# Editing an antibody Fv against nuclear transport factor 2

The starting design is an antibody Fv that lies across helices and neighbouring strands of nuclear transport factor 2 from Dictyostelium discoideum.

Target: MQSVDPQVVGVGKQFVEHYYGIFDSNRAGLTQIYQQQTTLTWEGKFLSGADAIVKHIVELPFQQTNRKINSIDCQQTYQPGIMITVTGTLIIDGEAKNQLKFVQVFNLASNNGSFLLINDFFRLVLD

Starting design: VH: EVQLVQSGAEVKKPGESLKISCKASGYSFTSYWINWVRQMPGKGLEWMGRIYPGDSDTYYAGKFKDQVTISADKSISTAYLQWSSLKASDTAMYYCARHYDDSSGYFDYWGQGTLVTVSS VL: DIQMTQSPSSLSASVGDRVTITCRASQDIRNYLNWYQQKPGKAPKLLIYDASYLETGVPSRFSGSGSGTDFTFTISSLQPEDIATYYCQQYKNLPYTFGQGTKVEIK

Predicted complex (target, then binder):
């Protein structure tokens, strides 16, 4: 029977809840997650390093976000680490009618019993 | 710490209305689904429906559709379950519970329950 | 609606015994199944999600397995504090549905 290691799934889901908890409550707090070596591609725009990434996210034209998570898929990587794919619906400024489908991919690298965010890809999913 | 605190026990007569509450704390109320679960005396668990407080997206299990109303007030982090006209068969324990995502529909935190007794 | 059938409906076992509970779905639910423990007078507590993953803080004597329509919940060495009713719950389709429960007692 083929399955992903339960600990990999648990770590990945906890990371996603933690990340979006900060993003959706106080985006400036993402300085706790993004590292000097982290890269983000946000809707095709490449950003490198915590300062540039957090500045970009804080300056997005949203005041409040929420998201209904559809799926979280996790796999161990050979780096080693965890690759996480998230799909869901982004709700901007409490507007029930303005819902935007998204996909986000996180790559976490293993670091002495913990995980560091190394790569991040965000895309709105257009029909 | 995450808590779901429900309103106190209710004793009602058939035909009366009732609104019970589930107040959330310790997490972002609008980012998690709130589910309502009924347990009739001596019986198992029955899922009644859910709401996403972020946009009020609501779903009812078929037997409860048009029998109850599920709602939320995000300004006070509170979900509600209400009846316009109670029946004796509504006597049960009612739980609220949260879940995060649809790919794992598990309920990680539950309220303590609200006992509703409906007798003539 | 997807019906969930648990077996047995009740059981008695001794401390240290291996306890096995089964849950059958009326249609294929892949691994979209959770297990809950409910002690008398208390709210249910999540033990296992997605058929086999232990929730944080749950003792390793609890385990789950299975996929498709047939699922198994196991307590490898029954403890006095494990007296409870155990429920399976599917989330493959709305409405979510629970099994009827399995009451576990110490003899």
């Amino acid at each position: 029977m083929q399955s992903v290691d339960p600990q990999v799934v648990g770590v990945g889901k906890q990371f996603v809840e933690h990340y979006y908890g900060i993003f959706d409550s106080n985006r400036a707090g993402l300085t706790q997650i993004y590292q000097q070596q982290t890269t983000l591609t946000w809707e095709g725009k490449f950003l490198s390093g915590a300062d540039a990434i957090v500045k970009h996210i804080v300056e997005l034209p949203f005041q409040q976000t929420n998201r209904k998570i559809n799926s979280i898929d996790c796999q161990q990587t050979y780096q080693p680490g965890i690759m996480i794919t998230v799909t869901g619906t982004l709700i901007i400024d409490g507007e029930a009618k303005n819902q935007l489908k998204f996909v986000q991919v996180f790559n976490l690298a293993s670091n002495n019993g913990s995980f560091l965010l190394i790569n991040d890809f965000f895309r709105l999913v257009l029909d | 710490e995450v808590q779901l605190v429900q309103s106190g026990a209710e004793v009602k007569k058939p035909g009366e209305s009732l609104k019970i509450s589930c107040k959330a704390s310790g997490y972002s109320f609008t980012s998690y689904w709130i589910n309502w679960v009924r347990q009739m005396p001596g019986k198992g668990l029955e899922w009644m429906g859910r709401i996403y407080p972020g946009d009020s997206d609501t779903y009812y299990a078929g037997k409860f559709k048009d029998q109850v109303t599920i709602s939320a007030d995000k300004s006070i982090s509170t979900a509600y379950l209400q009846w316009s006209s109670l029946k004796a068969s509504d006597t049960a324990m009612y739980y609220c519970a949260r879940h995060y995502d649809d790919s794992s529909g598990y309920f990680d935190y539950w309220g303590q329950g609200t006992l509703v007794t409906v007798s003539s | 609606d997807i019906q969930m059938t648990q077996s047995p409906s009740s059981l008695s076992a001794s401390v240290g015994d291996r306890v096995t509970i089964t849950c059958r779905a009326s249609q294929d639910i892949r691994n979209y199944l959770n297990w809950y423990q409910q002690k008398p007078g208390k709210a249910p507590k999540l033990l296992i999600y997605d058929a086999s993953y232990l929730e944080t803080g749950v003792p390793s004597r609890f385990s789950g397995s299975g996929s498709g329509t047939d699922f198994t919940f196991t307590i490898s060495s029954l403890q006095p504090e494990d007296i409870a009713t155990y429920y399976c719950q599917q989330y493959k389709n709305l409405p979510y549905t629970f099994g009827q429960g399995t009451k576990v007692e110490i003899k």

Every structure and outcome here is computed, so the verdicts reflect predicted interface quality, not measured affinity. Numbering is sequential along each chain, not by an antibody scheme.

VH makes most of the contacts. CDR-H1 hydrogen-bonds to target E17 and N66, CDR-H2 surrounds target K68, and CDR-H3 runs along the target strand from I69 to I72. From VL, CDR-L2 reaches target K13 and the N-terminal region. Each candidate is made from, and compared with, the best design so far, called the template.

## Candidate 1: VL Y53N

VL Y53 rests against target P6 and V9 and hydrogen-bonds to the V4 backbone. Asparagine is predicted to be tolerated, and the template stays as it is.

The smaller side chain keeps only the P6 contact. Either the ring contributes little, or changes elsewhere compensate, such as a new salt bridge from VH R98 to target E17.

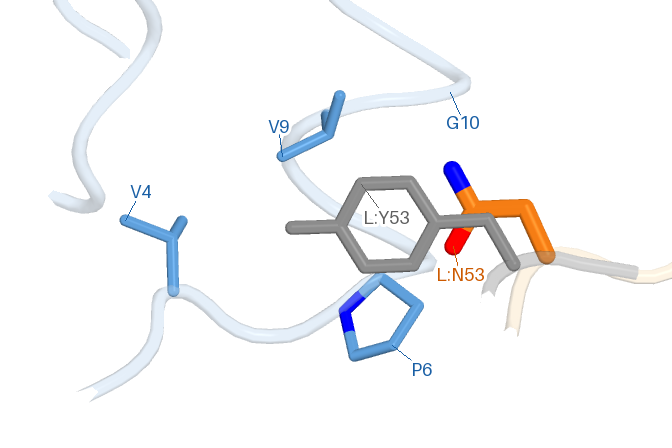
VL Y53N, with the old side chain gray, the new one orange, and target V4, P6, V9 and G10 blue. In every panel, a dashed line is a polar contact in that particular model; the description keeps to bonds found in a majority of the models.

## Candidate 2: VH S31N/S104W

VH S31 hydrogen-bonds to target N66, and VH S104 to target K13. The predicted effect of enlarging both is negative, so neither edit is kept.

VH N31 adds hydrogen bonds to target D24 and the R67 backbone, while VH W104 lies against target V9, K13 and I72. However, CDR-H3 loses its backbone pairing with target I69 and N70. That loss may outweigh the gains, although neither edit can be singled out.

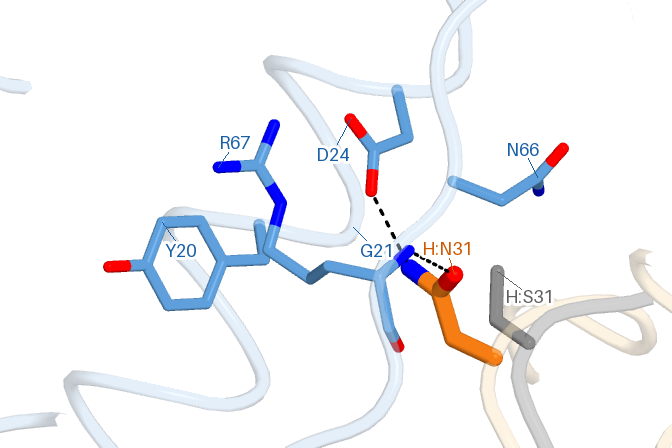
VH S31N beside target Y20, G21, D24, N66 and R67.

## Candidate 3: VH S28R and VL Y53N

VH S28, in CDR-H1, has no lasting contact with the target, whereas VL Y53 touches target V4, P6 and V9. This pair of edits scores above the template and is carried forward.

VH R28 lies against target D24 and hydrogen-bonds to the backbones of D24 and T65. VL N53 again touches only target P6. Since Y53N alone makes little difference, the arginine probably supplies the gain: its long side chain can reach backbone carbonyls that serine cannot.

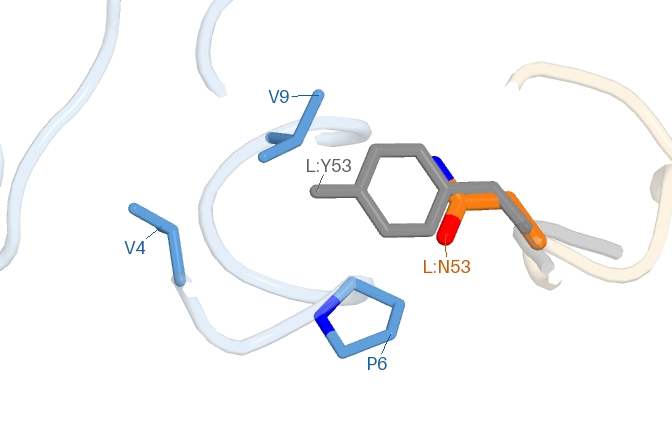
VL Y53N near target V4, P6 and V9.

## Candidate 4: VH S31N and VL N53Y

In the new template, VH S31 only grazes target N66, and VL N53 touches target P6. The candidate scores about level with the template and is set aside.

VH N31 hydrogen-bonds to target D24, N66 and the R67 backbone, and the restored tyrosine regains target V4 and V9. The extra contacts bring no clear benefit, perhaps because surface hydrogen bonds largely replace bonds to water.

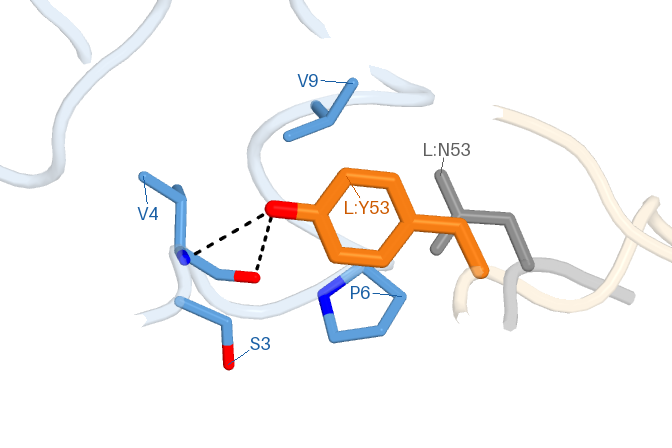
VL N53Y with target S3, V4, P6 and V9.

## Candidate 5: VH Y59N/S104W and VL D50Y

VH Y59, in CDR-H2, makes no regular contact. VH S104 and VL D50 both engage target K13, through a hydrogen bond and a salt bridge respectively. Together the edits are predicted to be tolerated, leaving the template unchanged.

VH W104 touches target V9 and hydrogen-bonds to the I72 backbone, while VH N59 and VL Y50 find no stable partner. VH Y100 and Y106 now contact target K13, possibly making up for the partners it loses.

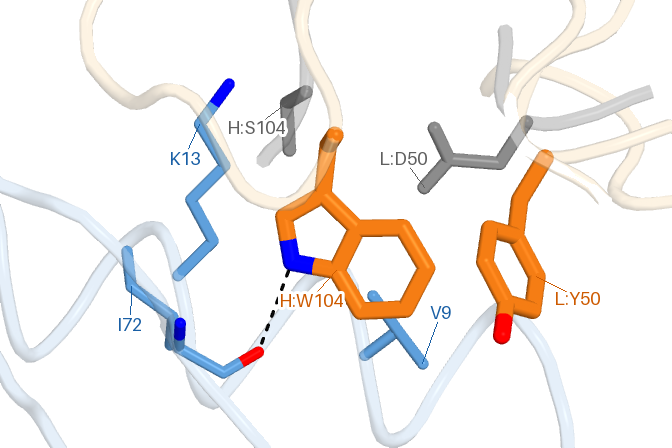
VH S104W and VL D50Y with target V9, K13 and I72.

## Candidate 6: VH D102E and VL N53Y

VH D102 pairs backbone to backbone with target I69, and VL N53 sits against target P6. The predicted effect is neutral, and the template stands.

VH E102 preserves the pairing, as is reasonable for a main-chain bond. VL Y53 recovers target V4 and V9, but VL D50 loses its salt bridge to target K13, so gains and losses may cancel.

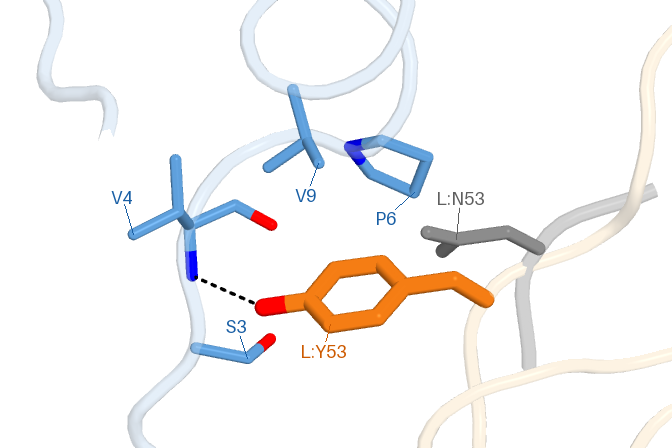
VL N53Y alongside target S3, V4, P6 and V9.

## Candidate 7: VH Y100V

VH Y100, in CDR-H3, lies against E17 on the target's helix and I69 on its strand. Valine is predicted to be severely damaging and is dropped.

VH V100 holds no contact, and the salt bridge from VL D50 to target K13 also disappears. A short, branched side chain probably cannot fill the space that the ring occupies between helix and strand.

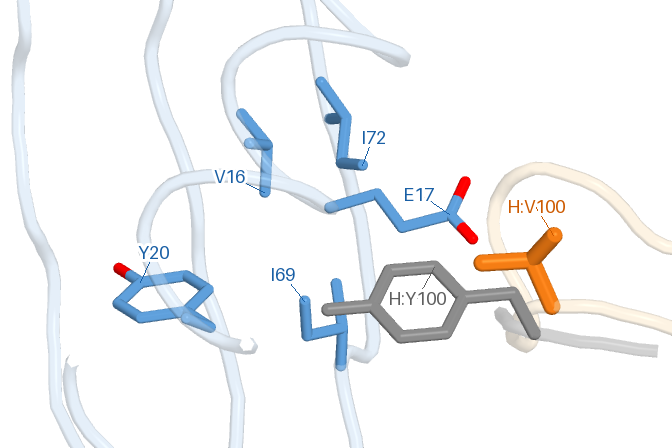
VH Y100V with target V16, E17, Y20, I69 and I72.

## Candidate 8: VH S104W

VH S104 offers a hydrogen bond to target K13. Tryptophan, introduced alone, is predicted to be advantageous, and this candidate becomes the template.

VH W104 nestles against target K13, V16, I69 and I72 and hydrogen-bonds to the K13 backbone. Covering this largely nonpolar patch probably outweighs the lost backbone bond between VH D102 and target I69. The same edit sits differently in candidates 2 and 5, neither of which improves, so its value appears to depend on the surrounding sequence.

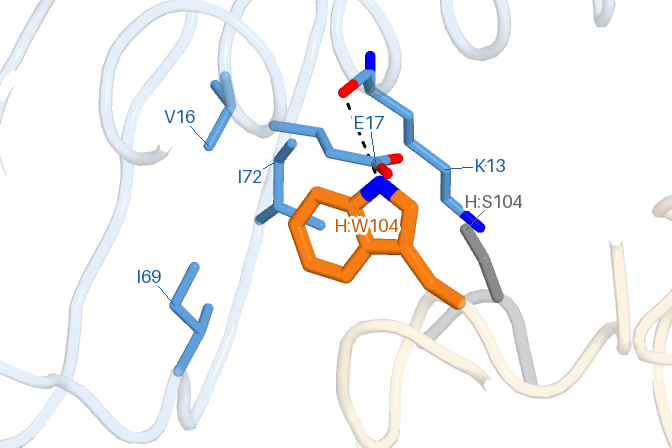
VH S104W with target K13, V16, E17, I69 and I72, the old binder overlaid on the new pose.

## Candidate 9: VH Y59N/Y100W and VL N53Y

VH Y59 still has no partner, VH Y100 touches target E17, and VL N53 touches target P6 and bonds to its backbone. The combination scores far below the template and is discarded.

VH W100 contacts target V16, E17, Y20 and I69, but VL Y53 now meets target Q7 and G10, and VH Y52 loses its bond to the target R67 backbone. The larger ring may shift the whole fit. The other two edits appear in tolerated candidates, making Y100W the likeliest cause, though it is not tested alone.

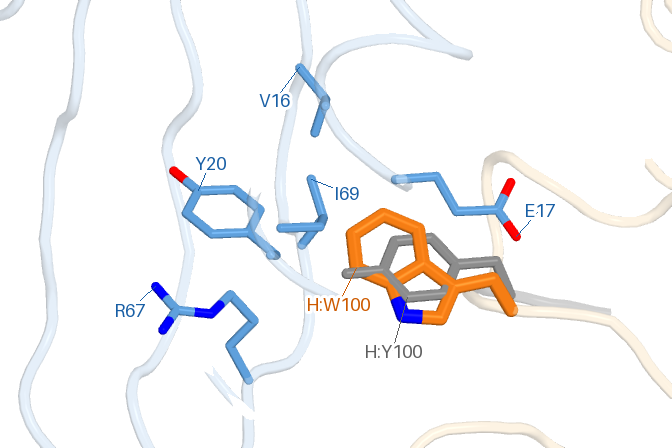
VH Y100W among target V16, E17, Y20, R67 and I69.

## Candidate 10: VH S31H/Y59N

VH S31 lightly brushes target D24 and N66, while VH Y59 remains unengaged. The predicted effect is strongly negative, and the template is retained.

The complex cannot be modelled reliably, so contacts offer no explanation. Histidine may fit poorly where serine and asparagine are accommodated, but this pair does not isolate it.

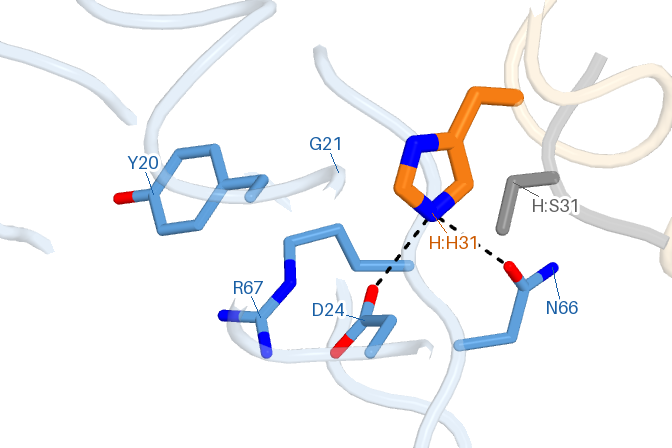
VH S31H with target Y20, G21, D24, N66 and R67.

## Candidate 11: VH S31N/D102E and VL D50W/N53Y

VH S31 skims target D24 and N66, and VH D102 has no persistent contact in this template. VL D50 forms a salt bridge with target K13, and VL N53 engages target P6. The candidate scores slightly above the template, and all four edits are carried forward.

VH N31 hydrogen-bonds to target D24, and VH E102 pairs with the backbone of target I69 and N70. VL Y53 touches target S3, P6 and V9 and bonds to the V4 backbone, while VL W50 has no settled partner. Renewed strand pairing may help, but the small gain cannot be assigned to any one edit.

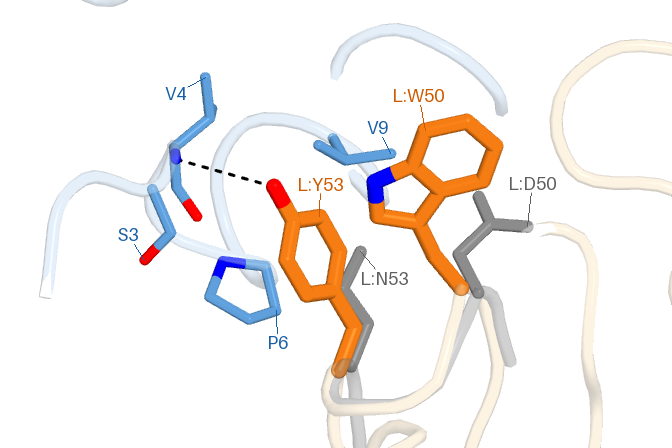
VL D50W/N53Y with target S3, V4, P6 and V9, the old binder overlaid on the new pose.

## Candidate 12: VH Y59N and VL E55Q

Neither VH Y59 nor VL E55, in CDR-L2, consistently touches the target. The edits are predicted to be tolerated but are not adopted.

The new residues are equally uninvolved, which probably explains why so little changes.

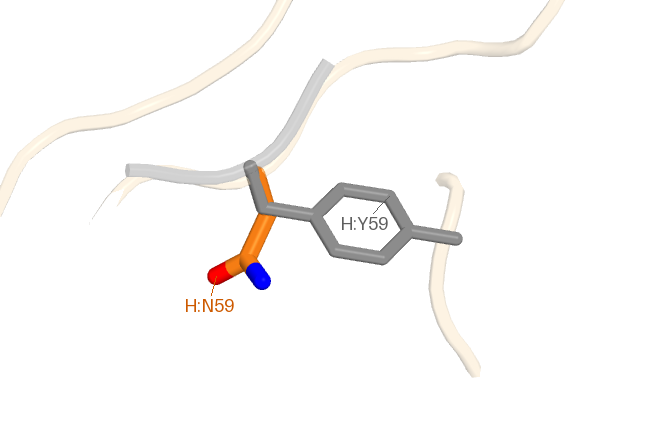
VH Y59N, with no target residue near enough to draw.

## Candidate 13: VH D101F/E102L

VH D101 forms a salt bridge with target K13 and touches I69 and I72, while VH E102 pairs with the target strand at I69 and N70. Making both hydrophobic is predicted to be highly damaging, and the template stays.

No dependable pose emerges to show why. Losing the salt bridge or altering the shape of CDR-H3 are both plausible causes.

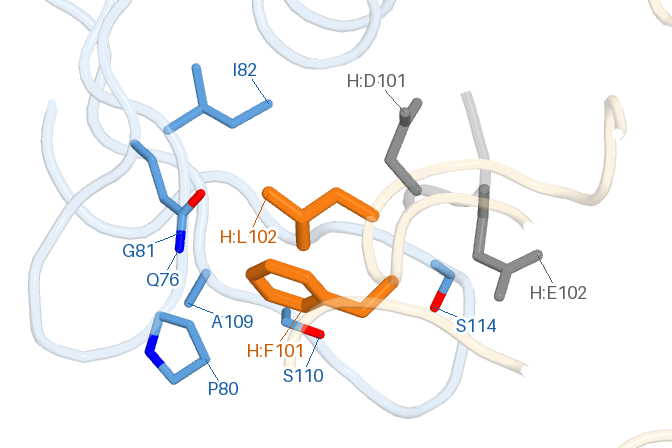
VH D101F/E102L with target Q76, P80, I82, A109 and nearby residues, the old binder overlaid on the new pose.

## Candidate 14: VH Y52W

VH Y52, in CDR-H2, lies against target N66, K68 and I91 and hydrogen-bonds to the R67 backbone. Tryptophan scores about the same, so tyrosine remains.

VH W52 touches all four residues but lacks the hydrogen bond, and VH D55 loses contact with target I91. The broader ring may offset these losses.

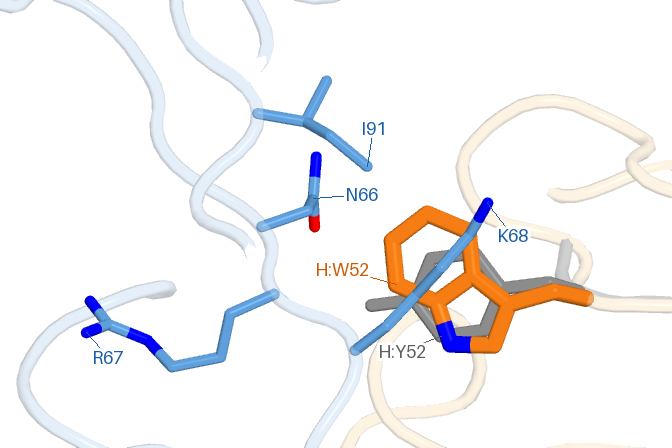
VH Y52W against target N66, R67, K68 and I91.

## The resulting design

Candidate 11 is the best overall and scores far above the starting design. It carries VH S28R/S31N/D102E/S104W and VL D50W, with VL position 53 back to tyrosine.

Final design: VH: EVQLVQSGAEVKKPGESLKISCKASGYRFTNYWINWVRQMPGKGLEWMGRIYPGDSDTYYAGKFKDQVTISADKSISTAYLQWSSLKASDTAMYYCARHYDESWGYFDYWGQGTLVTVSS VL: DIQMTQSPSSLSASVGDRVTITCRASQDIRNYLNWYQQKPGKAPKLLIYWASYLETGVPSRFSGSGSGTDFTFTISSLQPEDIATYYCQQYKNLPYTFGQGTKVEIK

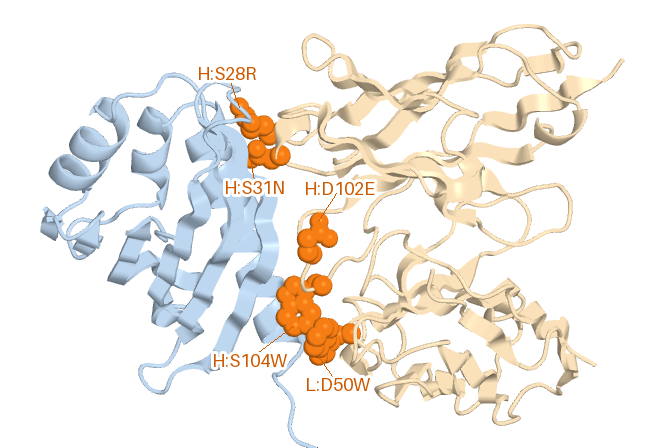
The final complex, with the target pale blue, the binder pale orange, and side chains that differ from the start as orange spheres.

## What this target wants

The predictions favor aromatic side chains between the target's helix and strand: tyrosine at VH 100 and, in a suitable background, tryptophan at VH 104. They also favor a long hydrogen-bond donor, arginine, at VH 28 to reach the backbone around target D24.

Around these, the best model pairs the CDR-H3 backbone with target I69 and N70 and places a ring at VH 52. It also complements the target's charges, with VH D55 and D57 at K68, VH D101 at K13, and VH R98 at E17. VL 53 accepts tyrosine or asparagine, and VH 59, VL 50 and VL 55 appear permissive.

The predictions argue against shrinking VH Y100 to valine or making VH 101 and 102 hydrophobic together. Tryptophan at VH 100 and histidine at VH 31 also look risky, though that evidence comes only from combined edits.